The target is a cupin domain protein from Halobacteriales.

Target sequence: MYTHRSIDDVGPQEIEGIEPSLRAIGYELRPAEMRPSVWEYAAGESNNRHRQGEQEELYVVLSGRFEMEVDGETIELAEGDAVVVSPDAWRQLIAREDSRLLAVGAPNVADDGIVYEE

Starting minibinder sequence: VNRLLTEKQQKQVAKALAKFLKEKGFTSITPKTFAKAKTYEDFRKVLIESLGEEDGEDAAIFLTELMGYFQ

In silico complex, binder last:
Amino acid sequence: MYTHRSIDDVGPQEIEGIEPSLRAIGYELRPAEMRPSVWEYAAGESNNRHRQGEQEELYVVLSGRFEMEVDGETIELAEGDAVVVSPDAWRQLIAREDSRLLAVGAPNVADDGIVYEE
Amino acid sequence: VNRLLTEKQQKQVAKALAKFLKEKGFTSITPKTFAKAKTYEDFRKVLIESLGEEDGEDAAIFLTELMGYFQ
């Protein structure tokens, strides 16, 4: 058994006042053990600084370019770069051009994110 | 993780979820259906109560992706 979808066929969701935009490929692909998602960033957009409770996360830059703050360091990520982040590491991404990011968390744990509070 | 959403976040999730469900043909569901939900688990329970277990668990997969906005 398998499920196949093209990312471009999974329309982005618009939520007022929130960036980046989600393409809900996890819903379309129905994985059992992982939580994949695709995020569309316009240049200058960022997500929240956060960490995970249990999930290790893989990030892959599908297009564009990011800067990522992770564990007190800043790294540049270009198209084709991949990074694995342990659950406890605080991370935040900022797009430096229009960009697309694949994020995959495992194990399959719903609502695992913990947002940084000053 | 069982955090409380802010009032703004709650309304954002409720709107997005209601829009998703309307596109799937559940036209009686509105953001108001989720008025008392404040956590992921609250939203999930409302989905199951409103749609039945099969359709509610299906929609909960989408809900899980929406929660990524607040990570």

Every structure and outcome here is computed by a model, and none has been tested in the laboratory.

## Step 1: Positions 62 and 65

We begin in the binder's third helix with p.Phe62Tyr + p.Glu65Asn, and the model finds binding about as likely as before. Tyr62 adds a hydrogen bond to target Gln13 and stays against target Tyr27, but leaves target Ala24. The shorter Asn65 loses the glutamate's hydrogen bonds to the target backbone at Gly26 and Tyr27. Gains and losses may cancel, and the starting design remains our parent sequence.

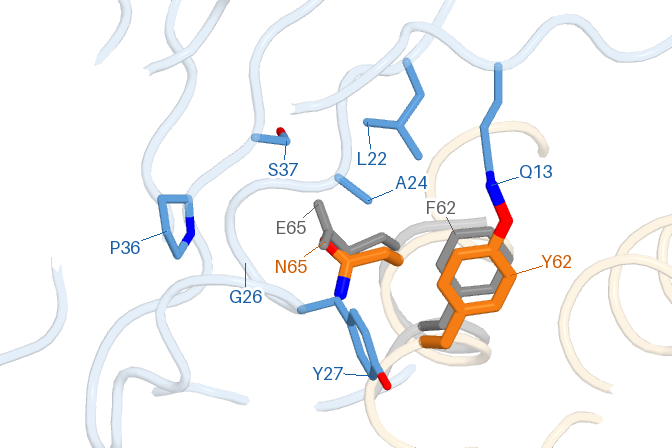
Here is p.Phe62Tyr + p.Glu65Asn, with old side chains in gray, new ones in orange and target residues, including Gln13, Gly26 and Tyr27, in blue. These views use one predicted model apiece and draw its polar contacts as dashes; the text follows the consensus of the predictions, so the two can differ.

## Step 2: Position 61

In the same helix, p.Ile61Leu makes no real difference to the prediction. Leucine rests against target Tyr27 and Arg30 just as isoleucine does, so this spot seems to accept either hydrophobic shape. We keep Ile61.

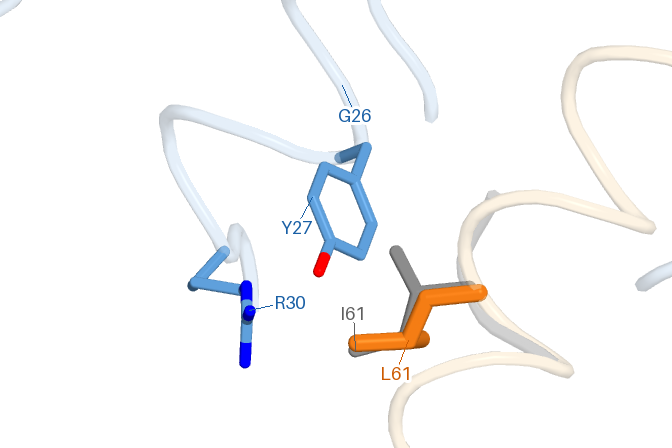
We see p.Ile61Leu beside target Gly26, Tyr27 and Arg30.

## Step 3: Positions 62 and 65 again

Now take p.Phe62Leu + p.Glu65Met, which is, by the model, about as likely to bind as the parent sequence. Of the ring's target partners, the smaller Leu62 keeps Tyr27 and gives up Gln13 and Ala24. Met65 loses the hydrogen bonds to the target backbone but newly reaches Leu22, Arg35 and Ser37. That wider contact may make up for the losses. Neither replacement is kept.

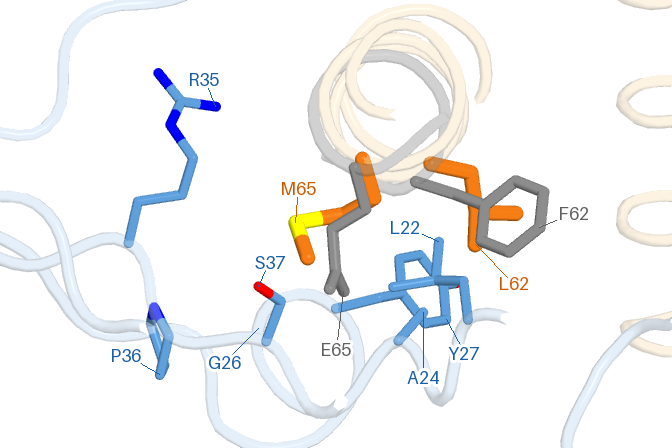
This is p.Phe62Leu + p.Glu65Met, with target residues including Leu22, Tyr27, Arg35 and Ser37.

## Step 4: Positions 65 and 69

Still in the third helix, we have p.Glu65Gln + p.Tyr69Met, and the model judges this design far more likely to bind. Gln65 keeps the hydrogen bond to the backbone of target Gly26 and trades the one at target Tyr27 for one at Pro36. Unlike a charged glutamate, its amide can donate to a backbone carbonyl.

Met69 gives up the tyrosine's hydrogen bonds to the target backbone at Gln13 and Leu22, along with its contact with Ser21. It stays among the target's hydrophobic Ile15, Ile18, Leu22 and Trp39, and now lies against Gln13 and Glu14 too. A flexible, nonpolar chain may fit this patch better than a rigid ring. Nearby, the backbone hydrogen bond to target Asn48 shifts from binder Gln71 to Phe70. This step alone cannot divide the credit, and both replacements enter the parent sequence.

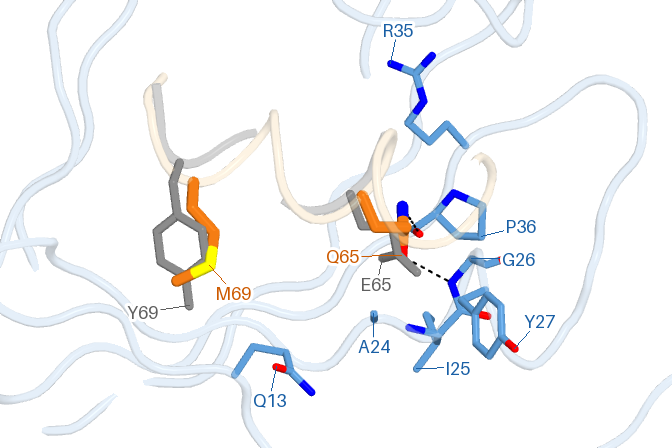
Target residues including Gln13, Gly26, Tyr27 and Pro36 appear with p.Glu65Gln + p.Tyr69Met.

## Step 5: Positions 24 and 61

With p.Lys24Leu + p.Ile61Val, in the first and third helices, the predicted chance of binding holds steady. Leu24 cannot make the lysine's hydrogen bond to target Tyr27 and only grazes that residue, while Val61 still meets target Tyr27 and Arg30. Binder Gln65 picks up a hydrogen bond to the Tyr27 backbone, which may compensate. The parent sequence stands.

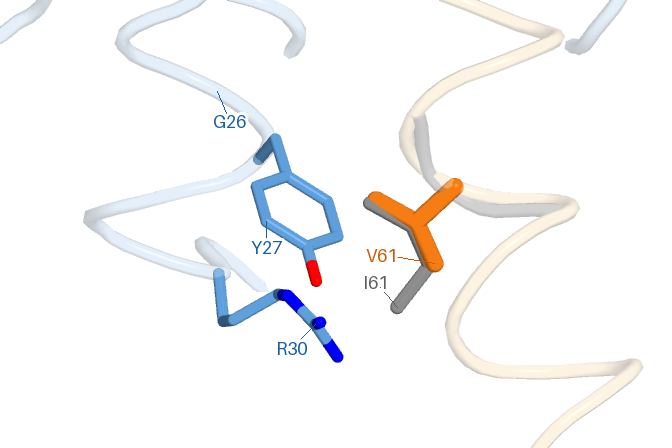
The p.Ile61Val replacement is shown with target Gly26, Tyr27 and Arg30.

## Step 6: Positions 20 and 70

Those same helices now carry p.Phe20Arg + p.Phe70Ile. By the model, the result is less likely to bind. Phe20 lies against target Tyr27, whereas the charged Arg20 hardly reaches it or its neighbor Glu28. Phe70 covers target Ile15 and Ile18 and bonds through its backbone to target Asn48, whereas Ile70 only brushes them.

Other hydrogen bonds go too, including binder Gln65 to target Pro36. New contacts, such as a salt bridge from binder Lys15 to target Glu16, apparently fall short. Lost aromatic contact is a plausible cause, though we cannot say which replacement matters more. Both are dropped.

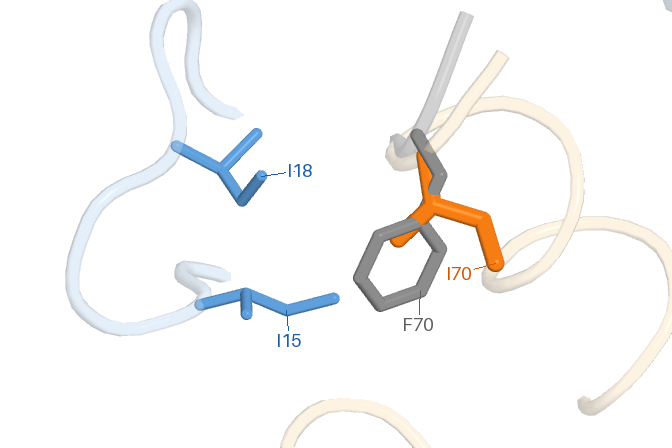
Here p.Phe70Ile appears next to target Ile15 and Ile18.

## Step 7: Position 9

Next comes p.Gln9Glu in the first helix, and the model rates it more likely to bind. Neither side chain has a lasting contact with the target. At the binder's N terminus, the Asn2 backbone gains a hydrogen bond to target Asp111, while Arg3 loses one to target Gly113. The added negative charge may act indirectly, but the contacts do not clearly explain the gain. Glu9 joins the parent sequence.

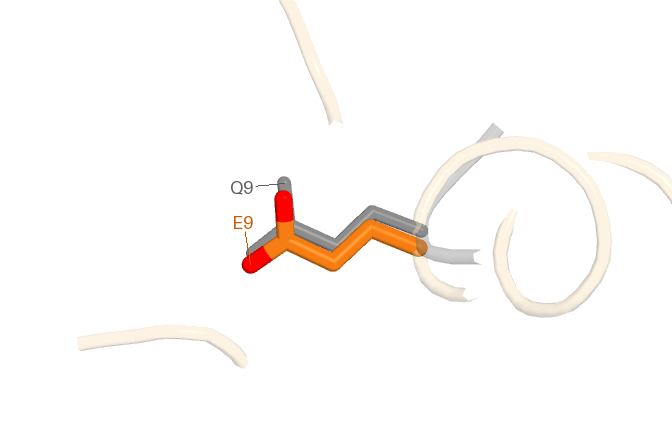
This view shows p.Gln9Glu, with no target residue near enough to draw.

## Step 8: Position 26

In the loop after the first helix, p.Phe26His leaves the predicted likelihood of binding where it is. Neither ring engages the target. Elsewhere, binder Lys24 settles against target Tyr27, binder Met69 loses touch with target Glu14, and binder Gln71 loses its hydrogen bond to target Gln52. These shifts seem to add up to little, and Phe26 stays.

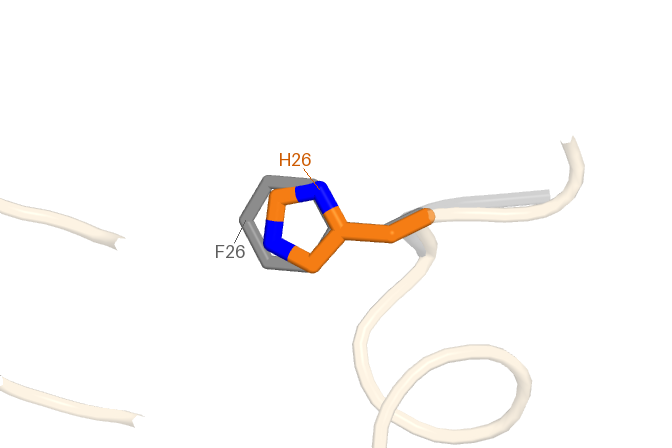
We see p.Phe26His with no target residue close by.

## Step 9: Position 27

One place along the loop, p.Thr27Pro is about equally likely to bind, says the model. Proline restricts the backbone, which seems tolerable here, where neither residue holds on to the target. The backbone hydrogen bond from binder Phe70 to target Asn48 disappears at no evident cost. We keep the threonine.

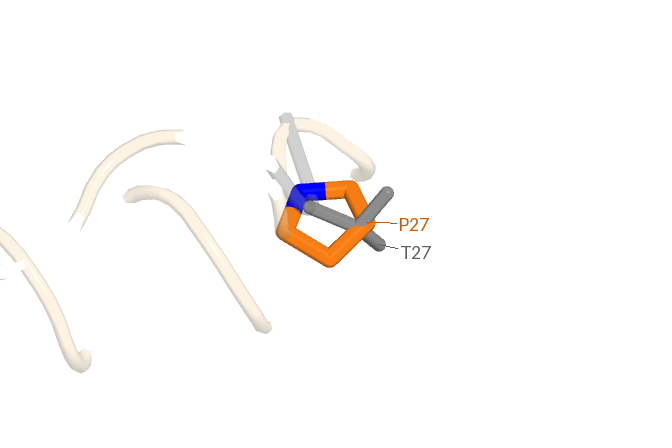
The p.Thr27Pro replacement is drawn without target neighbors.

## Step 10: Positions 18 and 49

What about p.Ala18Val + p.Glu49Asp, in the first and second helices? The model sees much the same chance of binding. Neither position makes steady contact with the target, before or after. Binder Met69 slips from target Glu14, and binder Phe70 and Gln71 lose their backbone hydrogen bonds to target Asn48, which suggests those links are dispensable. The parent sequence is unchanged.

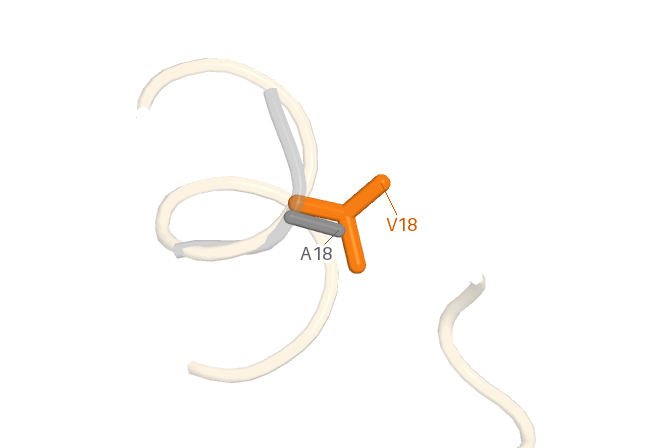
Here is p.Ala18Val, too far from the target for any of its residues to appear.

## Step 11: Positions 6 and 48

The pair p.Thr6Ser + p.Ile48Leu, in the opening loop and second helix, is no more or less likely to bind in the prediction. Both are conservative replacements without target partners. Elsewhere, binder Arg3 meets target Val115 and binder Gln71 bonds to target Asn48 and His50, while other contacts fade, including binder Ala16 with target Ile15. It looks like an even trade, and neither replacement goes forward.

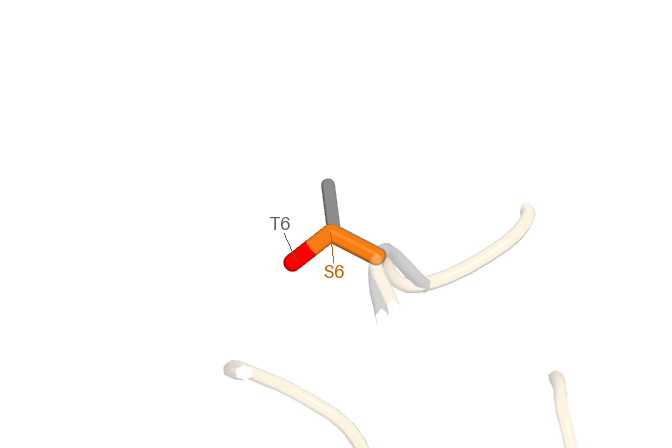
This close-up of p.Thr6Ser has no target residue within range.

## Step 12: Position 28

Back in the loop after the first helix, p.Ser28Glu leaves the model's verdict essentially unchanged. The glutamate, like the serine, finds no stable partner on the target. Binder Thr64 parts from target Arg35, and binder Phe70 loses its bond to target Asn48, without apparent penalty. Ser28 remains.

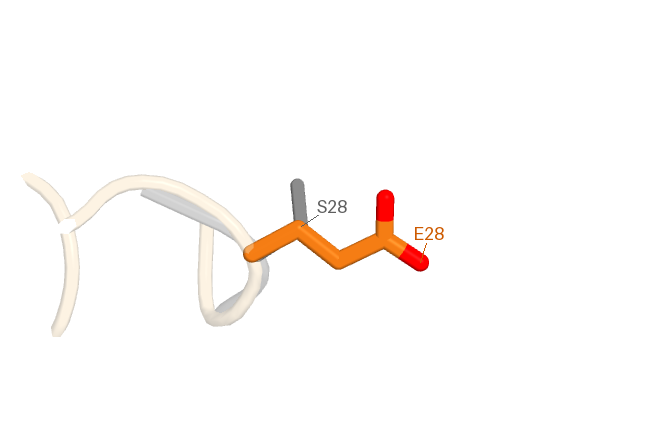
No target residue lies near enough to be shown with p.Ser28Glu.

## Step 13: Positions 4 and 45

For p.Leu4Ile + p.Lys45Gln, in the opening loop and second helix, binding is predicted to be about as likely as for the parent sequence. One replacement reshapes a hydrophobic side chain and the other removes a positive charge, but neither site engages the target and the interface stays the same. We carry neither forward.

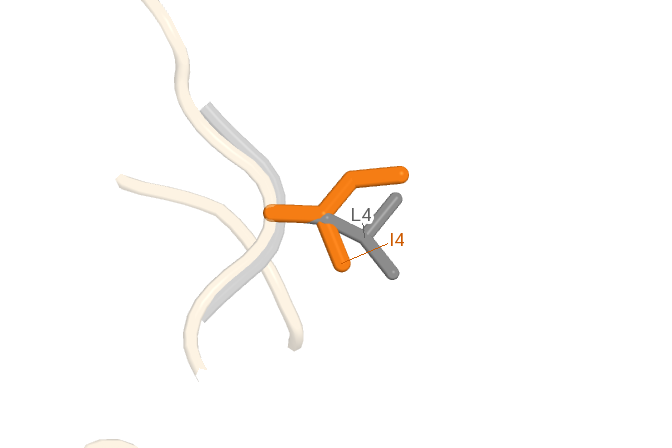
We see p.Leu4Ile, with no target residue in drawing distance.

## Step 14: Position 70

At the end of the third helix, p.Phe70Trp makes the design far less likely to bind, by the model. Phenylalanine sits on target Ile15 and Ile18. Tryptophan leaves them for target Asn48, His50, Gly113 and Val115, with its backbone bonding to target Asn47 and His50. Binder Gln12 also loses contact with target Ile15, and the N terminus rearranges, with binder Val1 leaving target Asp111 and Ile114.

The larger ring probably cannot fit the original site, and its new contacts do not seem to replace the hydrophobic ones it abandons. We keep Phe70.

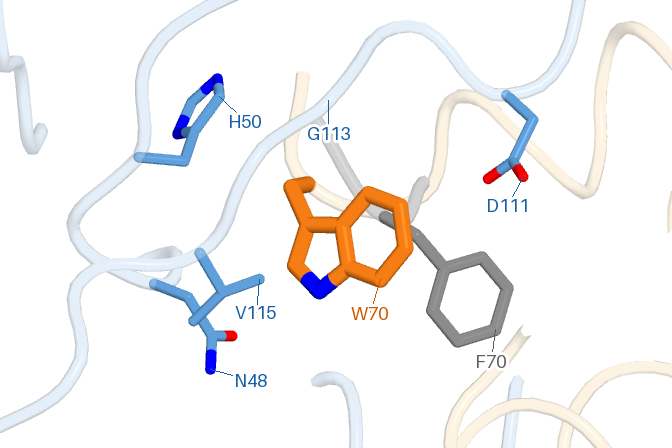
For p.Phe70Trp, the old binder is laid onto the new pose, beside target Asn48, His50, Asp111, Gly113 and Val115.

## Step 15: Positions 12 and 24

Now consider p.Gln12Glu + p.Lys24Phe, both in the first helix. Binding becomes far less likely in the model, which cannot place this binder reliably, so we have no new contacts to read. In the parent sequence, Gln12 lies against target Ile15 and Ile18 and hydrogen bonds to the backbone of target Glu16, while Lys24 bonds to target Tyr27.

Glu12 would bring a negative charge to hydrophobic residues beside an acidic one, and would lose the amide's ability to donate. Since leucine is tolerated at position 24 in step 5, Glu12 is the stronger suspect, but the bulkier Phe24 could also be responsible. Both are discarded.

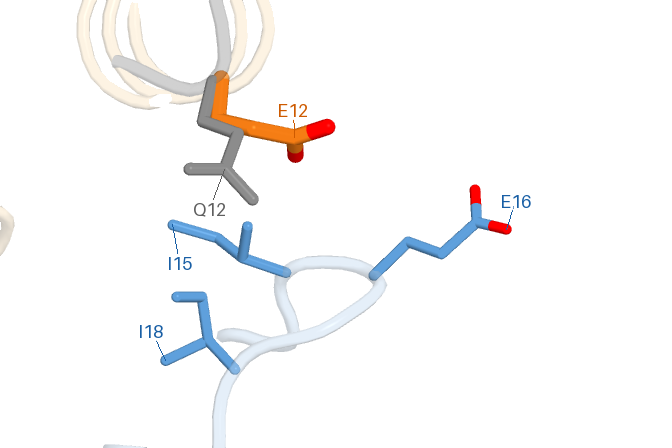
The variant is laid onto the earlier pose to show p.Gln12Glu with target Ile15, Glu16 and Ile18.

## Step 16: Position 65

With p.Gln65Glu, this third-helix position returns to its starting residue, and the model finds binding about equally likely. In the current parent sequence, Gln65 bonds to the target backbone at Gly26, Tyr27 and Pro36. Glu65 bonds to it at Ile25, Gly26 and Tyr27, adds a hydrogen bond to target Ser37 and reaches target Leu22. Either side chain appears to serve, which points to Met69 as the main source of the gain in step 4. Gln65 stays.

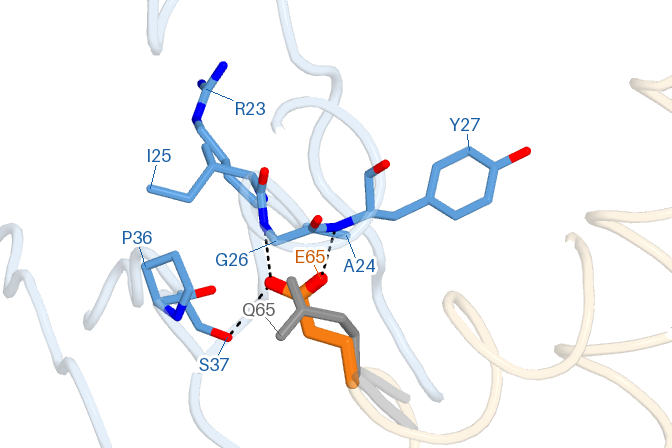
Here p.Gln65Glu is shown with target residues including Ile25, Gly26, Tyr27, Pro36 and Ser37.

## What the predictions favor

The best design overall carries p.Gln9Glu + p.Glu65Gln + p.Tyr69Met. By the model, it is far more likely to bind than the starting design, and its interface is predicted with confidence.

Final sequence: VNRLLTEKEQKQVAKALAKFLKEKGFTSITPKTFAKAKTYEDFRKVLIESLGEEDGEDAAIFLTQLMGMFQ

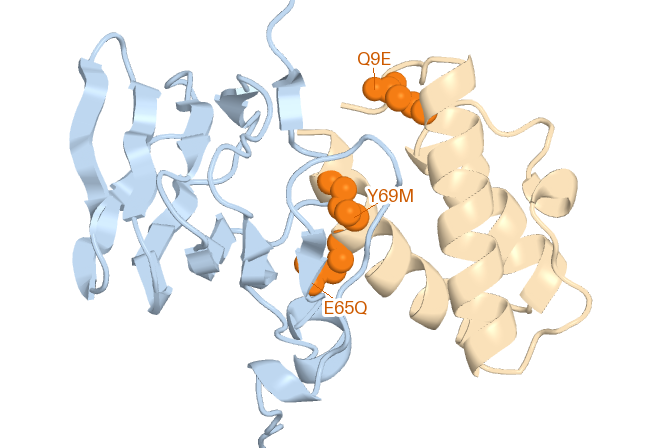
The whole final complex has the target in pale blue and the binder in pale orange, with side chains that differ from the start as orange spheres.

So what does this target want? The predictions favor well-fitted nonpolar cover for its patch of Ile15, Ile18, Leu22 and Trp39. On the binder, that means flexible methionine at 69 and phenylalanine at 70, supported by Ala16 and a neutral Gln12 that also bonds to the target backbone.

Around target Tyr27 and Arg30, the favored design keeps aromatic Phe20 and acidic Asp58, whose salt bridge to Arg30 is never tested by replacement. Binder position 61 accepts isoleucine, leucine or valine, and 62 tolerates tyrosine or leucine in the pairs tried. At 65, glutamine and glutamate both supply hydrogen bonds to the backbone around target Gly26. Away from the interface, Glu9 is favored for reasons that remain unclear, and the other replacements change little.

The clearest thing to avoid is tryptophan at binder position 70. The predictions also disfavor Arg20 with Ile70, and Glu12 with Phe24, though only as pairs. Taken together, they suggest that keeping the hydrophobic patch covered matters more than adding hydrogen bonds around its edge.